Client: My target is a DUF218 domain-containing protein from Candidatus Niyogibacteria: MKSSEAVAVLGGSLVKKDGKWRTTNFDEGDNFGVQGDRIRVIAASLLYKKKKTKIIALGGRGQLENIPDSPPVSEIIKDELVELGVNTEDVFCEKKSGNTFRQLVELGKIVNKEKLKKVVLITNEWHFPRVRAMLEYNPVLTKQFFGCKILFTNAESILLKYDSEKWRKVIEVAHESDAMKKRIARESAGVKQIKEGTYNYGN

My starting binder is this nanobody: DVQLQASGGGSVQAGGSLRLSCVASQNIDIFYLMGWYRQVPGSQRERVALITSTLTIYAGSVEGRFTISRDNAKNSIYLQMNNLKPEDSAVYYCRALSLNDYWGQGTQVTVSS

This is the structural model for those sequences.
């Protein structure tokens, strides 16, 4: 195991079903379209089975902080990773961030504190254009990740490589959905705003 | 507004190869998903192969035999079909997704045993 390397899972959203909080499936989108962040957790567990490494689960309560019993998304990611066979001591939860930008800021702090040289960064394919734009165009992030290689790893690719019989149809259906169309449009607008310098990072 | 022109179909013996082409009337980098679908008369269209900026996804029945590719300079996607079987006979349609859903007119593939 390389002590200068970690897997980082960007947090998404949660749903509460039958009294339990969990990560979302593709068909559990919001007003802006598809979600499906459950596959980020599964992809991280599949990589862990191939090569045990430390996992950084990112995300606090975010938009759910006004709901009295809502947990940080990173705690739910950790719980689900443990259910999938990841050792509890291998998962660190970052619980302060409320959005993608803040998750990346907190990850950058961890990278510098732990002197990480490489991070395998996991999220959904639809999310990466905006994540990449933030890392490229935001000067705080550019500085924080100087000297650390970020390997952009979409969860869909991992699932198709290691568990395609289970996930191929789910991923196909999600990509063809109206919810994906909505999400792509919103993400593309965000990328444009980042490149133009008009993006609201504090939102 | 966007038109897709599919071509390259034809008749071939089992075991043979064909290459389908789909040319878009404008720049294809606006599409987050493109792909090939096929339809036999009396059946629903089925997915054959999909391509995004980072993924290629194949139906199980064609994996290993068919290859989807994209050439942005020519505003085109392609489907290389090798080791064709009679059950691959169908009308093949290309599709492109952005804010709108665009379909080509189709091209007939006939594989004789």
């Amino acid at each position: 195991m390389k002590s200068s390397e970690a897997v980082a899972v960007l947090g998404g959203s949660l749903v509460k079903k039958d009294g339990k909080w969990r990560t979302t499936n593709f068909d559990e989108g919001d007003n802006f379209g598809v979600q499906g962040d459950r596959i980020r957790v599964i992809a991280a567990s599949l990589l862990y089975k191939k090569k045990k490494t430390k996992i950084i689960a990112l995300g606090g309560r975010g938009q759910l902080e006004n709901i009295p019993d809502s947990p940080p998304v990173s705690e739910i990611i950790k719980d689900e990773l443990v259910e999938l066979g990841v050792n509890t001591e291998d998962v660190f939860c970052e619980k302060k961030s409320g959005n993608t930008f803040r998750q990346l800021v907190e990850l950058g702090k961890i990278v510098n504190k732990e002197k990480l040289k490489k991070v395998v960064l996991i999220t959904n394919e639809w999310h990466f254009p905006r994540v990449r734009a933030m890392l490229e165009y935001n000067p705080v992030l550019t500085k924080q990740f100087f000297g650390c290689k970020i390997l952009f790893t979409n969860a869909e690719s991992i699932l198709l490589k290691y568990d395609s019989e289970k996930w191929r149809k789910v991923i196909e259906v999600a990509h063809e959905s109206d919810a994906m169309k909505k999400r792509i449009a919103r993400e593309s607008a965000g990328v444009k705003q980042i490149k133009e310098g008009t993006y609201n990072y504090g939102n | 507004d966007v038109q897709l022109q599919a071509s390259g179909g034809g008749s071939v013996q089992a075991g043979g190869s064909l290459r389908l082409s789909c040319v878009a009337s404008q720049n294809i980098d606006i599409f987050y998903l493109m792909g090939w679908y096929r339809q036999v008369p009396g059946s629903q269209r089925e997915r054959v192969a999909l391509i995004t900026s980072t993924l290629t996804i194949y139906a199980g029945s064609v994996e290993g035999r068919f290859t989807i590719s994209r050439d942005n300079a020519k505003n085109s996607i392609y489907l290389q079909m090798n080791n064709l079987k009679p059950e691959d006979s169908a009308v093949y349609y290309c599709r492109a997704l952005s804010l709108n859903d665009y379909w080509g007119q189709g091209t007939q593939v006939t594989v004789s045993s």

Where do they meet?

Consultant: On a mostly helical, glutamate-rich surface. Numbering runs sequentially along each chain. The binder's CDR2 loop reaches from target E125 and N154 to R168 and E172, while binder Y32 in CDR1 rests against target M180, K181 and I184. Binder R47 forms salt bridges with target E172 and E176, and binder Y37 and R95 also engage E176. All structures and outcomes here are computed predictions, without experimental confirmation.

Client: Would the T54Y variant bind better or worse than the starting design?

Consultant: Far worse, by prediction. Binder T54 in CDR2 hydrogen-bonds to target E125 and N154, and the variant has no reliable placement. A tyrosine ring probably holds its hydroxyl too far out to replace threonine's.

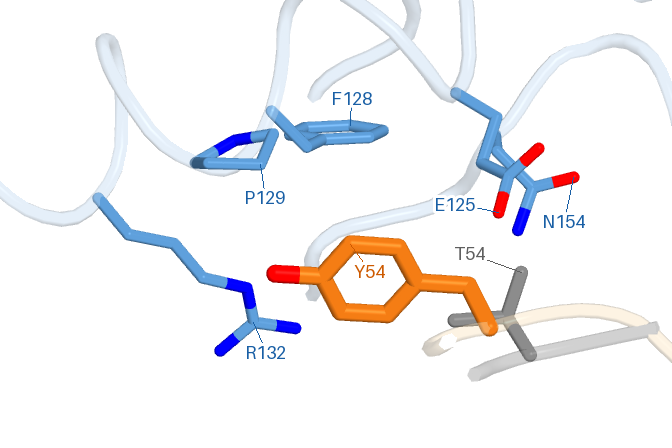
T54Y near target E125, P129 and N154, with the old side chain gray, the new one orange and target residues blue. Dashes in these pictures mark polar contacts in a single prediction; the text follows the consensus of the predictions, so the two can differ.

Client: Does T52Y improve or worsen binding?

Consultant: It greatly worsens predicted binding. Binder T52, also in CDR2, touches and hydrogen-bonds to target E125. With tyrosine no convincing complex emerges, perhaps because the ring is too bulky.

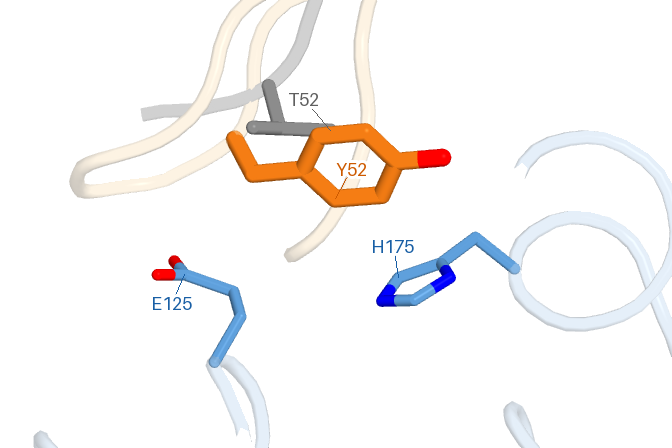
T52Y beside target E125 and H175.

Client: What is the impact of T52G on binding strength?

Consultant: Modelled strength decreases sharply, and the pose becomes uncertain. Glycine removes the hydroxyl available to target E125. Since larger and smaller residues both fail, threonine's size and polarity seem to matter together.

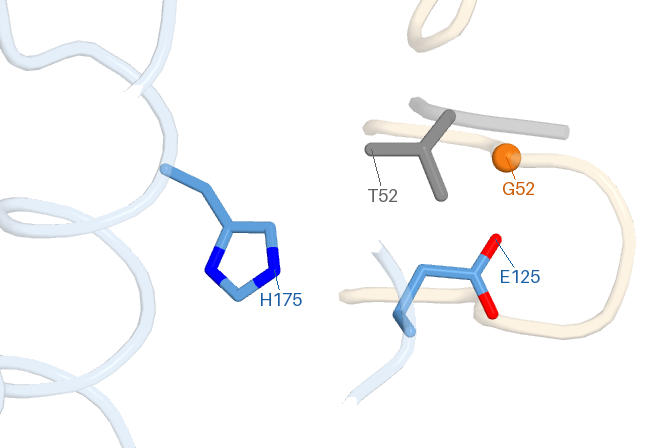
T52G beside target E125 and H175.

Client: Does L33T+Y58F make it bind better?

Consultant: No, it is expected to bind far worse, with no dependable pose. Originally, binder L33 in CDR1 grazes target H175 and E176, and binder Y58 in CDR2 hydrogen-bonds to target R168 through its backbone. Phenylalanine could keep that bond, so the contacts don't explain the loss.

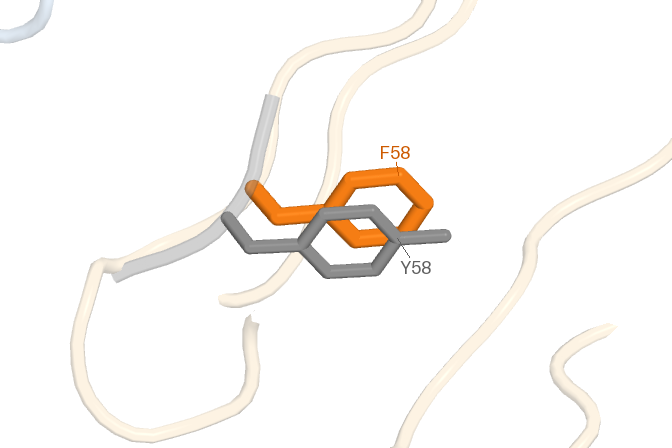
Y58F, with no target residue close enough to draw.

Client: Up, down or flat after Y32N+T54M?

Consultant: Far down in the prediction, with the docking unresolved. Binder Y32 hydrogen-bonds to the backbone of target H175 and covers M180, K181 and I184. Asparagine lacks that reach, and methionine lacks T54's hydroxyl for target E125 and N154. Either mutation could be responsible.

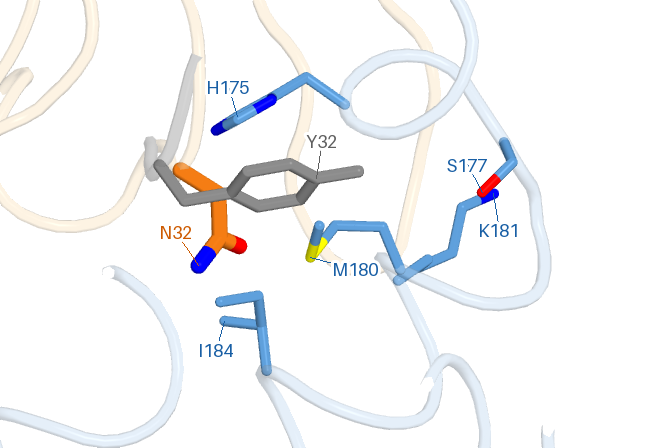
Y32N overlaid on the earlier pose, near target H175, M180, K181 and I184.

Client: Is L97Y a stronger binder, a weaker binder or no change?

Consultant: A much weaker one, as modelled. Binder L97 in CDR3 only brushes target H175 and E176, yet the variant finds no clear position. Crowding is possible, but such light contacts leave the cause open.

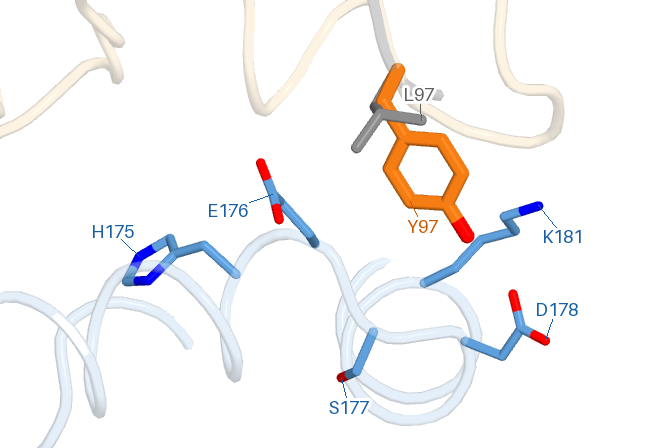
L97Y overlaid on the earlier pose, near target H175, E176 and K181.

Client: Would I57L+Y58W bind better or worse than the working design?

Consultant: Worse, by prediction. Binder I57 in CDR2 lies against target L160, R168 and E172; leucine trades the R168 contact for I171. Binder W58 keeps the backbone bond to R168. The altered branching may fit less well, though tryptophan's share can't be separated.

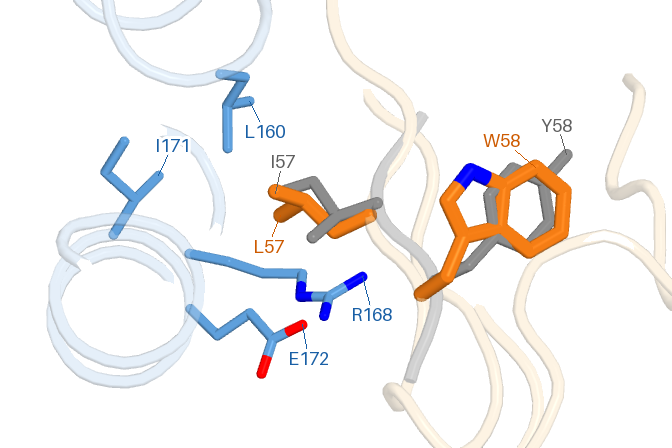
I57L+Y58W with target L160, R168, I171 and E172.

Client: Can you tell me whether Y32R+L99Q improves or worsens binding?

Consultant: It worsens computed binding greatly, leaving no trustworthy pose. Arginine replaces the binder's ring with a positive charge near target K181, which may repel it. Binder L99 in CDR3 bonds to K181 through its backbone, as glutamine also could, but neither mutation is isolated.

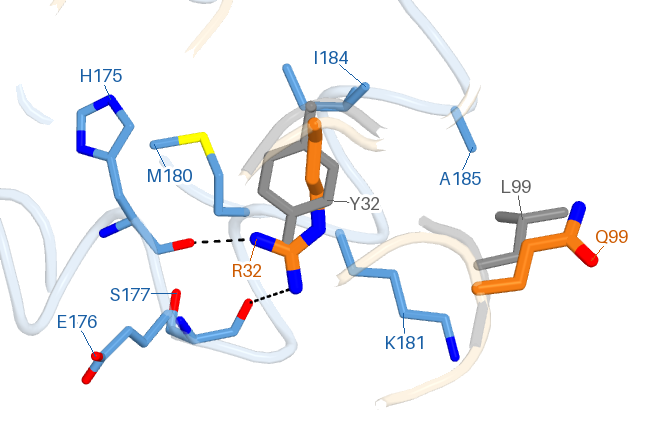
Y32R+L99Q with target M180, K181, I184 and A185.

Client: How does L33I+L99Y affect binding strength?

Consultant: Predicted strength decreases steeply, and the placement is unclear. Binder L33 merely skims target H175 and E176, and L99's bond to target K181 needs no particular side chain. Loop shape might be disturbed, but the contacts offer no explanation.

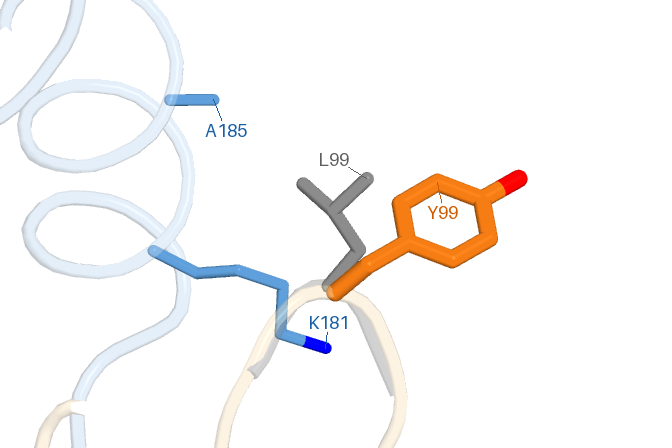
L99Y overlaid on the earlier pose, near target K181 and A185.

Client: Does R95M+L97K raise binding?

Consultant: No, modelled binding is far worse, without a settled pose. Methionine cannot keep the salt bridge from binder R95 in CDR3 to target E176, and a nearby lysine at 97 evidently doesn't rescue the variant.

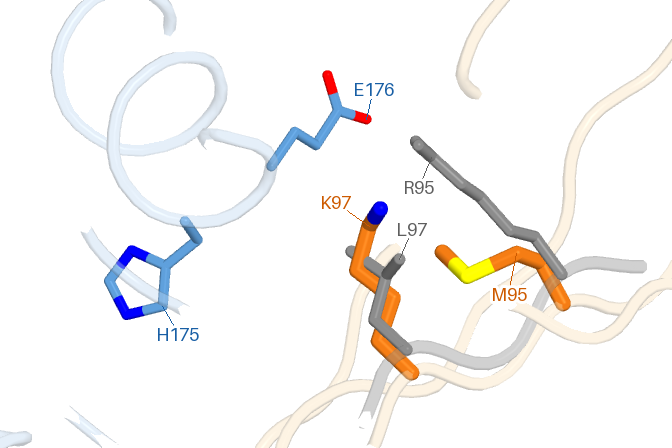
R95M+L97K with target H175 and E176.

Client: Up, down or flat for R95Y?

Consultant: Far down, as computed, with no credible docking. Both variants that remove this arginine fare badly, suggesting that its charge pairing with target E176 matters.

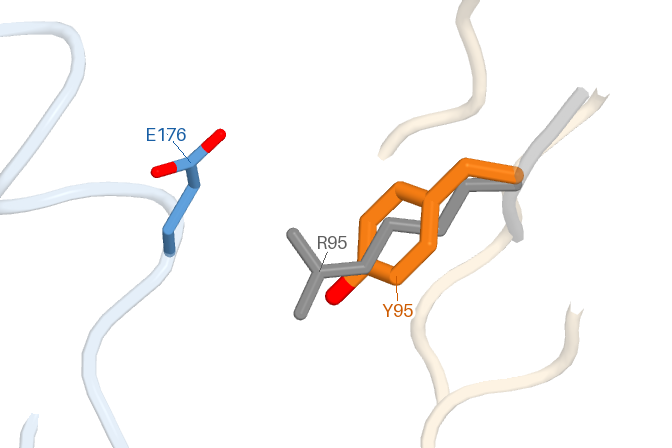
R95Y overlaid on the earlier pose, beside target E176.

Client: Where does Y32Q fall: stronger, weaker or no change?

Consultant: Much weaker in the prediction, and its position is unreliable. Glutamine can hydrogen-bond, but it has no broad ring to lay against target M180, K181 and I184. That inference also fits the asparagine and arginine variants.

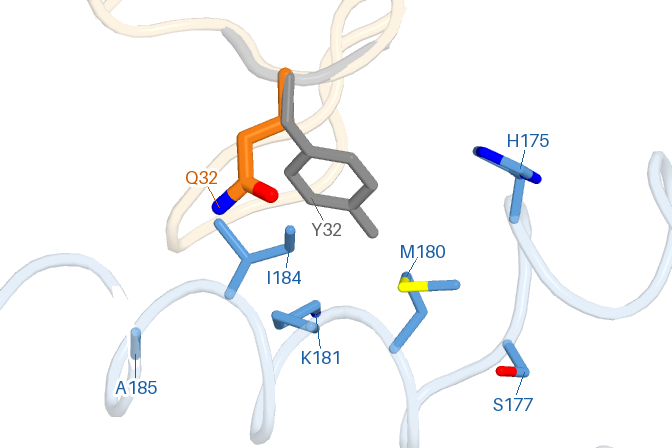
Y32Q overlaid on the earlier pose, near target H175, M180, K181 and I184.

Client: Would L97K alone bind better or worse?

Consultant: Far worse, as modelled, with no clear pose despite the nearby negative charge of target E176. Since tyrosine also fails, leucine's nonpolar shape may support the binder's loop. The working design is still the starting sequence.

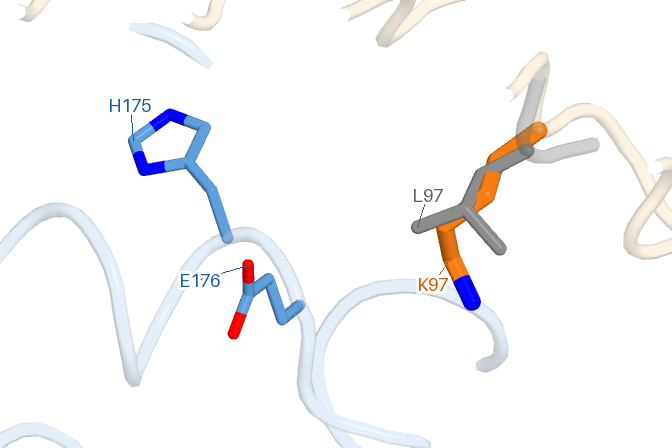
L97K beside target H175 and E176.

Client: Does L50Q+L55H improve or worsen binding?

Consultant: It severely worsens predicted binding, and the complex is unresolved. In CDR2, binder L50 rests on target E172, and binder L55 on target E125, E156 and S157. These leucines probably cover the carbon portions of those side chains better than polar replacements do, though either mutation could dominate.

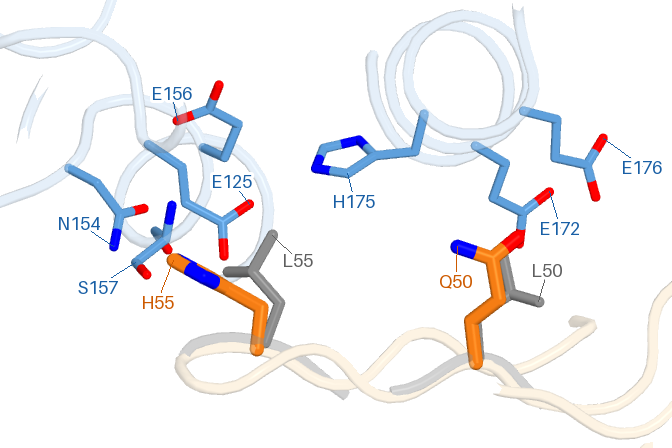
L50Q+L55H overlaid on the earlier pose, near target E125, E156, S157 and E172.

Client: What does S53L do to binding strength?

Consultant: Predicted strength increases. Binder S53 in CDR2 hardly reaches target E125, whereas leucine presses against it and adds a backbone hydrogen bond. Binder T54 gains the same kinds of contact with E125, and binder T52 now meets target H175. Leucine seems to seat the loop more closely, and S53L joins the working design.

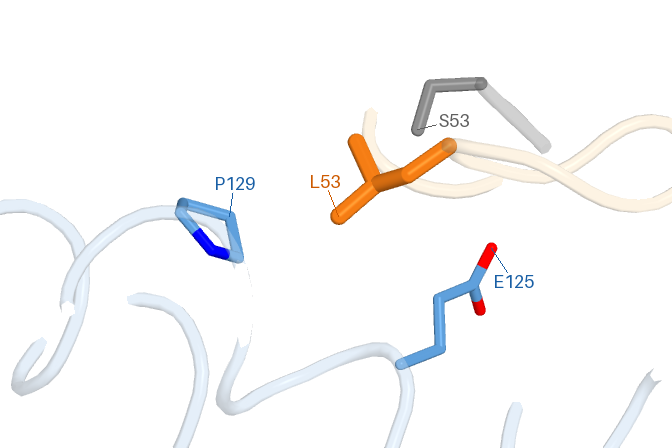
S53L with target E125 and P129.

Client: Does adding L55I make it bind better?

Consultant: No, it is expected to bind worse. In the working design, binder L55 spans target E125, E156, S157 and L160; isoleucine keeps only E156. Binder L99 also loses contact with target A185. Branching nearer the backbone probably suits this patch poorly, so L55 stays.

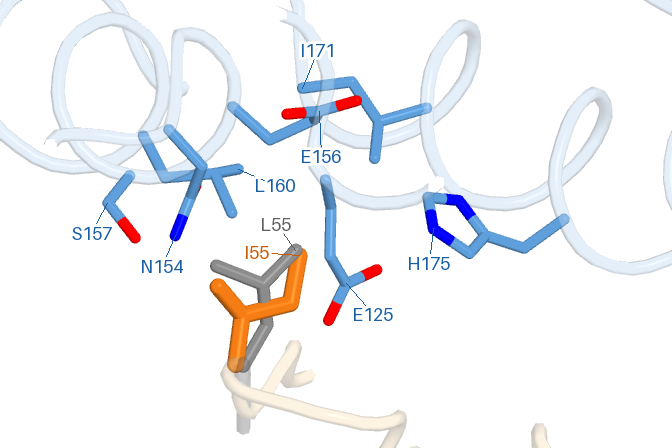
L55I with target E125, E156, S157 and L160.

Client: Up, down or flat after Y58E+S98G?

Consultant: Up, by prediction. Binder E58 keeps the backbone bond to target R168, and G98 in CDR3, like serine, only grazes target K181. Elsewhere, binder Y32 gains a hydrogen bond to K181's backbone and L97 settles against target E176, while L99 leaves target A185. Glycine may let CDR3 adjust, or glutamate may complement R168's charge. Neither earns sole credit, and both join the working design.

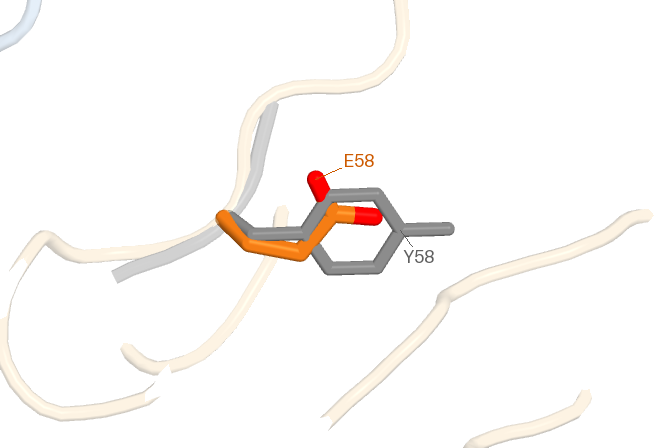
Y58E, with no target residue close enough to draw.

Client: Is Y32I+G98W stronger, weaker or no change?

Consultant: Much weaker, as computed, with no reliable arrangement. Isoleucine gives up the ring lying on target M180, K181 and I184 and the hydroxyl for K181's backbone. Tryptophan may also crowd CDR3, so the cause could be either. Neither is kept.

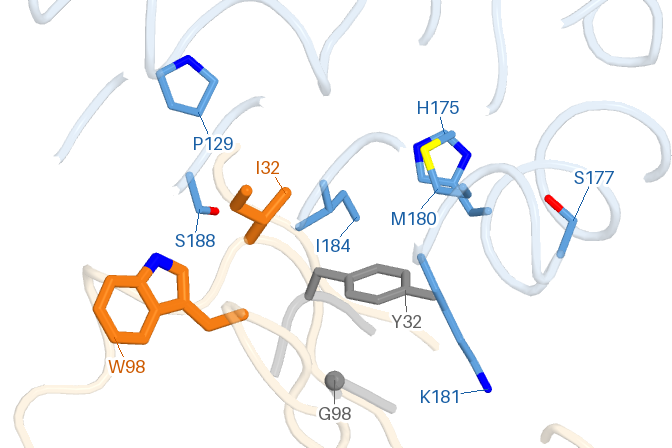
Y32I+G98W with target M180, K181, I184 and S188.

Client: Which design is best overall?

Consultant: S53L+Y58E+S98G. It is predicted to bind far better than the start, with moderate confidence in its interface. Its sequence is: DVQLQASGGGSVQAGGSLRLSCVASQNIDIFYLMGWYRQVPGSQRERVALITLTLTIEAGSVEGRFTISRDNAKNSIYLQMNNLKPEDSAVYYCRALGLNDYWGQGTQVTVSS

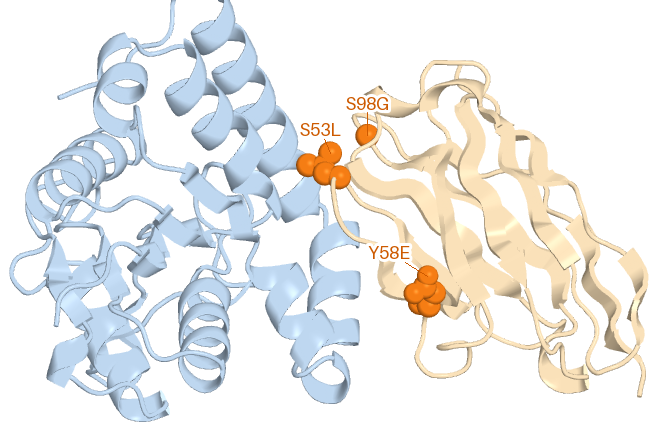
The final complex, with the target pale blue, the binder pale orange and the changes from S53L+Y58E+S98G as orange spheres.

Client: What does this target want from a binder?

Consultant: The predictions favor a closely fitted CDR2: small hydroxyl-bearing threonines at 52 and 54 and leucine at 53 around target E125, with nonpolar L50, L55 and I57 covering the neighboring helices. They favor tyrosine at binder 32 against target M180, K181 and I184, and leucine at binder 97.

Complementary polar groups complete the interface. Binder R47 pairs with target E172 and E176, binder R95 and Y37 engage E176, and binder E63 pairs with target R168, although among these only R95 is varied. Binder positions 58 and 99 bond through their backbones, and E58 with G98 is favored as a pair.

The predictions disfavor aromatic rings at 52, 54, 95 and 97, glycine at 52, isoleucine at 55, lysine at 97 and loss of the ring at 32.